A minibinder for heme-binding protein 2-like

The target is heme-binding protein 2-like from Decapoda.

Target sequence: MRTFAALALLAQVCQLALAIESAPYDLVNSAETYEERVYPAQKWVTTSHLSISHHEATNDVMFRKLFNYIDGQNDAAMKIDMTAPVTTLVIPGEGPNCENNFTMSFYVPAAHQDNPPTPTNPDVYIEERPELHDWIVNAAQLHDDLVAAGEEGVDFQTYYTVGYDSPFVIIGRNNEVWFMKNDMN

Starting binder sequence: SREFSPWEREQQTALLTVYRVRYLYAKKKGKETYEEYIEKARKALHKNFGLTDEEFDEFYEEFKNQ

In silico complex, binder last:
């Protein structure tokens, strides 16, 4: 009975943890193979890392820095709820041996948007991310065709890799790639 | 052979998706062959994650069958 009761309690805690706040957006277009979303200007907690390549340690380091911020490494020693998704902006370096700029961010929950506590780690900062019009594909499947894709004005060179699952939280939602789309106006 | 963490696999999948999307649009314009796409993706996954040719081939087959 204690073993079954403990498993039932753990299942309830896991269900509550899966109710994770997501970054808000307006859905502009939904096609079979892509979406267009407008993410309003919001604050994200952000850190950057320069590396020639993605390495598990590099991504773990960025994720740990951001996790430590929400776990109390801020000027209020405040614990802040984890949000979704985790975004990693990739700006490729020039030339064959150049480092890439990787920039990882957590969305700051609505409750803290007006006055997020200041990070104490100098490598971590509050990003005032501007409004973005994103062109978005599912990254969990091989795309056969992108019919009627609306790719006019999309920058396919710089991208976000976007994760809903993490070492500490499993949401089970498919990962995405975001490209930025310029407004025609 | 080494195993990649779930985190690494998600990032490898996302990177492959970037090259796949670029390829699908370039293919419509007759500007990229399948072989060119695969070579670009292979090089990118090697640069970013150290995948050998064998590791890339295995990964691509797994992803293709999802």
């Amino acid at each position: 009975m204690r073993t079954f009761a403990a498993l039932a309690l753990l299942a309830q805690v896991c269900q509550l943890a899966l109710a994770i706040e997501s970054a808000p957006y307006d859905l502009v277009n939904s096609a079979e193979t892509y979406e267009e979303r407008v993410y309003p200007a919001q604050k994200w907690v952000t850190t950057s890392h320069l590396s020639i390549s993605h390495h598990e340690a590099t991504n773990d380091v960025m994720f740990r820095k951001l996790f430590n911020y929400i776990d109390g490494q801020n000027d209020a020693a405040m614990k802040i709820d984890m949000t979704a998704p985790v975004t990693t902006l990739v700006i490729p370096g020039e030339g064959p041996n150049c480092e890439n700029n990787f920039t990882m961010s957590f969305y700051v929950p609505a409750a803290h948007q007006d006055n997020p506590p200041t990070p104490t780690n100098p490598d971590v900062y509050i990003e005032e991310r501007p409004e973005l019009h994103d062109w978005i594909v599912n990254a969990a499947q091989l795309h056969d065709d992108l019919v009627a894709a609306g790719e006019e004005g999309v920058d396919f060179q710089t991208y976000y890799t976007v994760g809903y699952d993490s070492p500490f939280v499993i949401i089970g939602r498919n990962n995405e790639v975001w490209f930025m789309k310029n407004d025609m106006n | 052979s080494r195993e990649f963490s779930p985190w690494e696999r998600e990032q490898q999948t996302a990177l492959l998706t970037v090259y796949r999307v670029r390829y699908l649009y370039a293919k419509k314009k007759g500007k990229e062959t399948y072989e060119e796409y695969i070579e670009k993706a292979r090089k990118a996954l090697h640069k970013n994650f150290g995948l050998t040719d064998e590791e890339f081939d295995e990964f691509y087959e797994e992803f293709k069958n999802q």

All structures and binding effects described here, however reasonable they seem, are computed rather than measured.

The first step applies Val21Asn/Arg22Asp to the starting binder, which serves as the reference until a variant surpasses it. Predicted affinity falls sharply. In the reference, Val21 nestles among the target's Val137, Leu146, Phe156 and Phe179, while Arg22 hydrogen-bonds to the target backbone at Phe156 and Gln157. The variant cannot be placed reliably. Burying a polar amide in this hydrophobic patch is probably costly, but either substitution could be responsible.

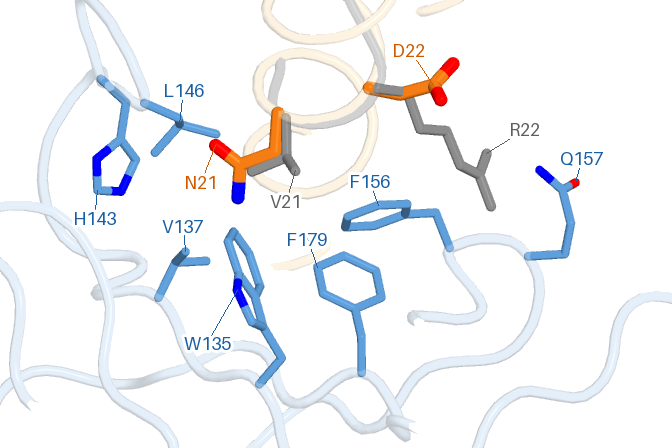
Val21Asn/Arg22Asp is overlaid on the reference pose near target Val137, Phe156 and Gln157, with old side chains gray, new ones orange and target residues blue. Only one of the repeated predictions is pictured each time, with dashes for its possible hydrogen bonds; some don't hold up in repeat predictions, and the text doesn't count them.

With Thr17Trp, the binder is far less likely to bind, by the model. Threonine, on the binder's first helix, rests against target Ala139 and Val177. Tryptophan leaves Val177, reaches Val137, Gln141 and Leu142, and hydrogen-bonds to the Ala139 backbone. The result despite these additions suggests that the site accommodates a bulky ring poorly.

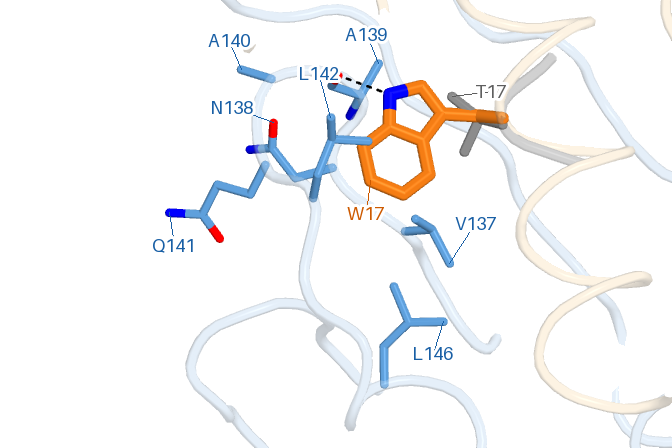
Thr17Trp is shown with target Val137, Ala139, Gln141 and Leu142.

Tyr25Trp/Lys47Ser follows, and the modelled interface deteriorates. The larger ring keeps target Glu151 and Phe156 but trades Trp135 and Leu146 for Val147. Serine only grazes target Ile52, against which lysine had lain. Either loss of nonpolar contact may contribute.

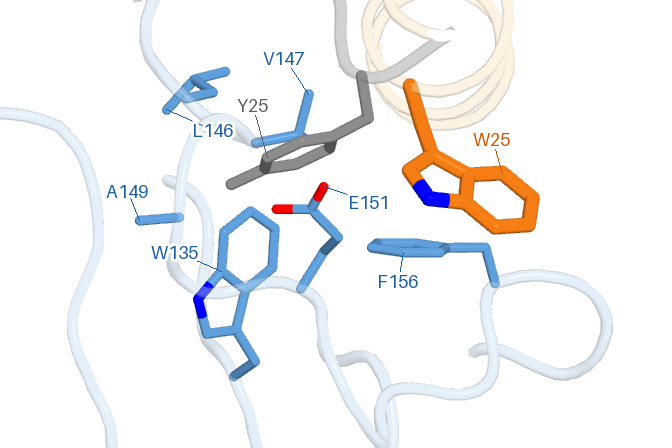
Tyr25Trp appears among target Trp135, Leu146, Val147 and Phe156.

On substituting Arg22Thr, predicted affinity falls. Threonine scarcely reaches target Phe156 and loses arginine's hydrogen bonds to the backbone there, presumably because it is too short. A new salt bridge between binder Lys28 and target Glu151 does not make up the difference.

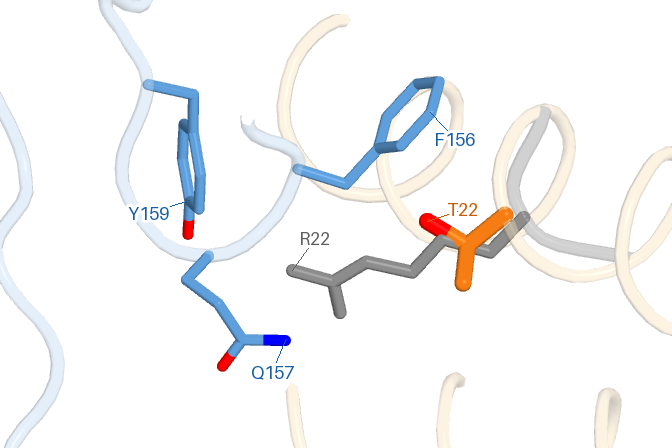
Arg22Thr is drawn beside target Phe156, Gln157 and Tyr159.

Arg22Tyr, at the same position, leaves predicted affinity essentially unchanged, and the reference stands. Tyrosine gives up the bond to target Gln157 but still lies against Phe156 and bonds to its backbone. Taken with threonine, this suggests that reaching Phe156 matters more than carrying a positive charge.

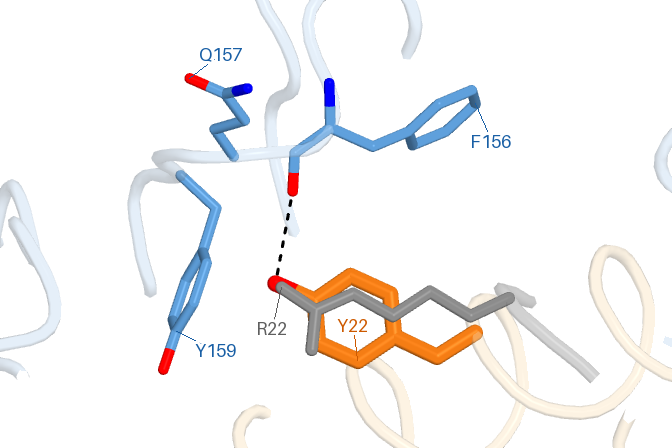
Arg22Tyr is drawn beside target Phe156, Gln157 and Tyr159.

Arg20Val makes binding less likely, by the model. Arginine lies along target Leu142 and hydrogen-bonds to the His143 backbone, whereas valine merely brushes Leu142. A long aliphatic stem ending in a hydrogen-bond donor can serve both partners, which probably explains the preference.

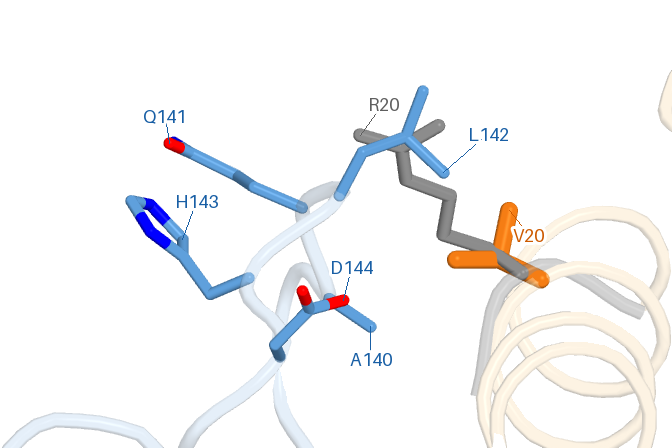
Arg20Val is shown near target Leu142 and His143.

The next step is Thr17Asn/Val18Leu, and predicted affinity falls steeply. The original pair covers target Ala139, Tyr159, Val177 and Phe179, while the variant has no dependable binding geometry. Greater polarity at position 17 or extra bulk at 18 could disturb this largely nonpolar fit, but their effects cannot be separated.

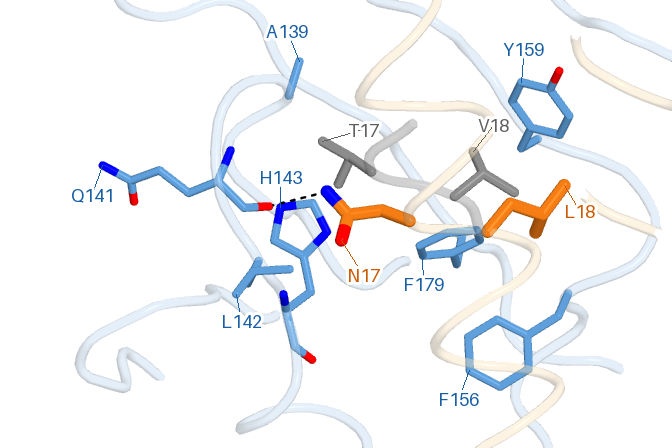
Thr17Asn/Val18Leu appears with target Ala139, Tyr159 and Phe179.

With Tyr37Gly/Lys64Tyr, the modelled interface deteriorates. Lys64, on the binder's third helix, leans on target Leu142, and Tyr37, on the second, touches it lightly. Neither replacement holds a lasting contact with the target. Glycine may also destabilize its helix.

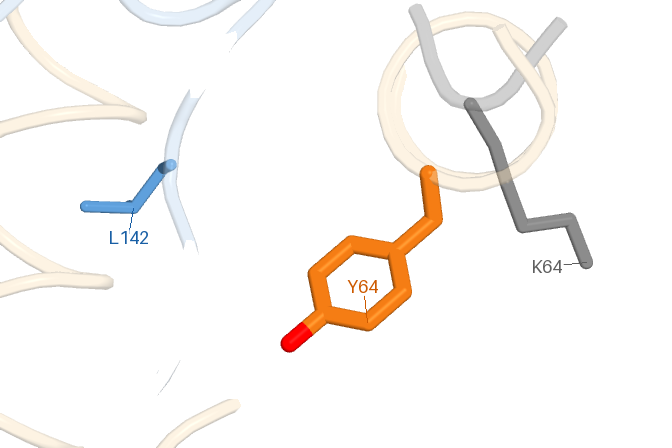
Lys64Tyr is shown with target Leu142.

Arg20Tyr/Asn48Gln lowers predicted affinity. Tyrosine meets target Leu142 and Leu146 but, like valine earlier, lacks the bond to His143. Glutamine makes backbone-to-backbone bonds with target His54 and His55 yet loses asparagine's close fit against His54. The result is consistent with a role for the His143 bond, although position 48 may share the cost.

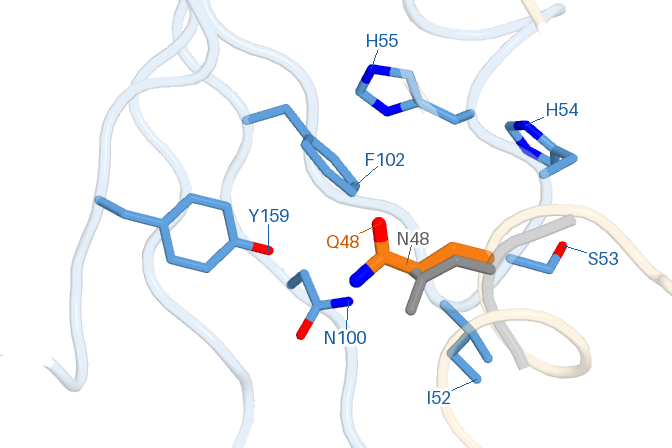
Asn48Gln is drawn near target Ser53, His54 and His55.

With Glu8Ile, predicted affinity rises, and the variant becomes the reference. Glutamate has no persistent partner on the target, whereas isoleucine settles against His55 and Asn59. Elsewhere, binder Tyr25 gains a hydrogen bond to the target's Val147 backbone, and binder Trp7 parts from target Phe63. The benefit plausibly comes from replacing an unengaged charge with a nonpolar side chain that covers more target surface.

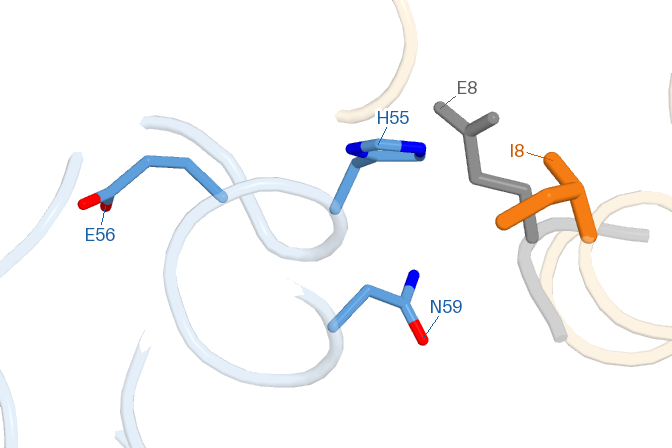
Glu8Ile appears beside target His55, Glu56 and Asn59.

Ile8Val/Val21Asp, made on this new reference, is much less likely to bind, by the model. No trustworthy arrangement of the complex emerges. Valine may weaken the contact at position 8, but the likelier cause is a carboxylate directed at target Val137, Phe156 and Phe179, where it would shed water without gaining a countercharge. This echoes Val21Asn, although neither polar substitution is tested alone.

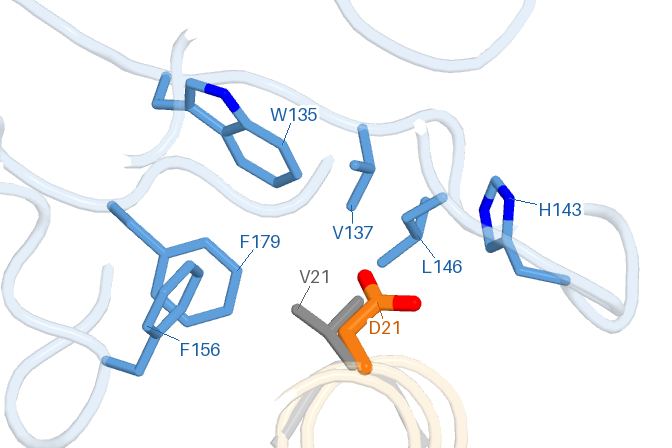
Val21Asp is overlaid on the reference pose among target Val137, Phe156 and Phe179.

Under Leu15Val/Lys28Gln, the modelled interface improves, and both substitutions join Glu8Ile in the reference. Position 15 shifts its faint contact from target Tyr159 to His54 and Thr161, and position 28 remains at the fringe of target Leu146. These marginal contacts do not explain the gain. New hydrogen bonds from binder Thr13 and the Glu10 backbone to target Asn175 suggest that the helix may sit slightly differently, an effect attributable to neither substitution individually.

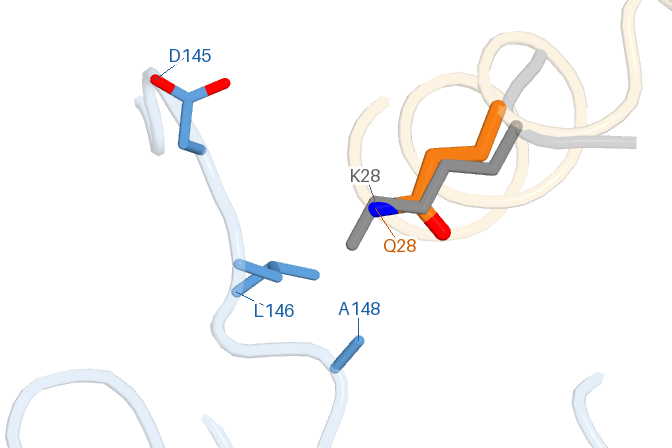
Lys28Gln is shown near target Asp145, Leu146 and Ala148.

Leu16Phe/Tyr37Leu comes next, and predicted affinity falls. Both original residues skim target Leu142, and neither replacement stays in touch with the target. Binder Arg20 gains bonds to the target backbone, but the recently formed bonds to Asn175 disappear, as does one from binder Thr13 to the target's Ala139 backbone. The cost may be indirect, arising from how the binder's helices fit together.

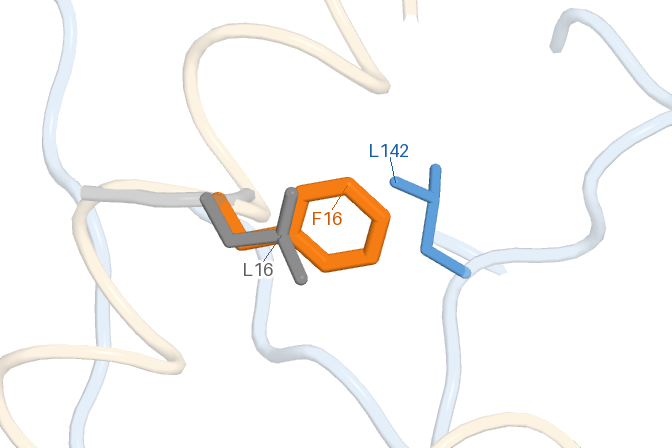
Leu16Phe is drawn with target Leu142.

With Trp7Ser/Ala14Ile, the modelled interface deteriorates severely. Serine loses tryptophan's hydrogen bond to target Asn59 and its contact with Pro167. Isoleucine keeps alanine's neighbor, target Thr161, and adds Ala139 and Asn175, while binder Glu10 loses its hold on Asn175. Although Glu10 also escapes the like charge of target Asp165, the missing ring, crowding at position 14, or both apparently outweigh that relief.

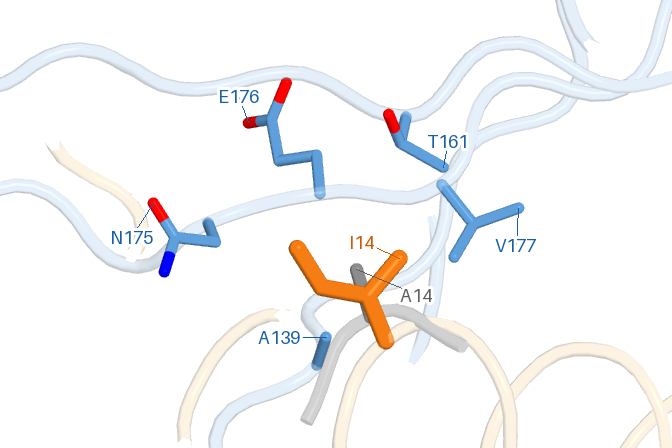
Ala14Ile appears among target Ala139, Thr161 and Asn175.

Trp7Asn/Asn48Ser leaves the binder less likely to bind, by the model. Position 7 again disengages from target Asn59 and Pro167. Asn48 had been bonded along target Ser53, His54 and His55, whereas serine offers only a backbone pairing with His54. The bond from binder Thr13 to target Asn175 also goes. Both substitutions remove contacts, so either may matter.

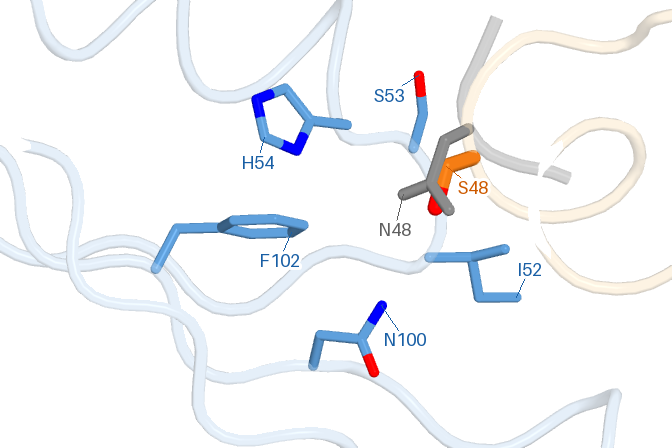
Asn48Ser is shown beside target Ile52, Ser53 and His54.

The best design overall carries Glu8Ile/Leu15Val/Lys28Gln, and its predicted affinity is far above that of the start, with a confidently modelled interface.

Final binder sequence: SREFSPWIREQQTAVLTVYRVRYLYAKQKGKETYEEYIEKARKALHKNFGLTDEEFDEFYEEFKNQ

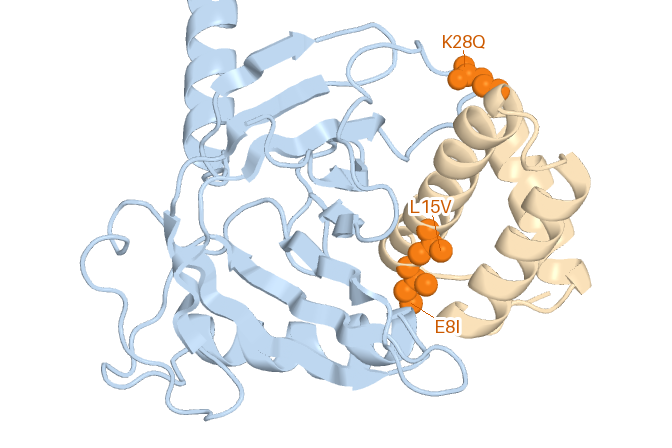
The whole final complex shows the target in pale blue, the binder in pale orange and the Glu8Ile/Leu15Val/Lys28Gln side chains as orange spheres.

For this target, the predictions favor a first helix with compact side chains at its center. Binder Ala14, Thr17, Val18 and Val21 meet a largely hydrophobic surface that includes target Val137, Ala139, Phe156, Thr161, Val177 and Phe179. Around them, long hydrogen-bond donors reach the target backbone: arginine at position 20 for His143, and arginine or tyrosine at 22 for Phe156. Binder Trp7 and Tyr25 supply aromatic contacts at either end, and a nonpolar Ile8 extends the interface over target His55 and Asn59. Val15 and Gln28 are favored as a pair. From the binder's other helices, Asn48 engages target His54, and Phe63 and Lys64 cover Leu142.

The predictions disfavor a bulky ring at binder position 17 and short side chains at 20 or 22. With less certainty, since the evidence comes from paired substitutions, they also argue against polarity at 21, enlargement at 14, 18 or 25, small residues at 7, and replacing Tyr37 or Asn48.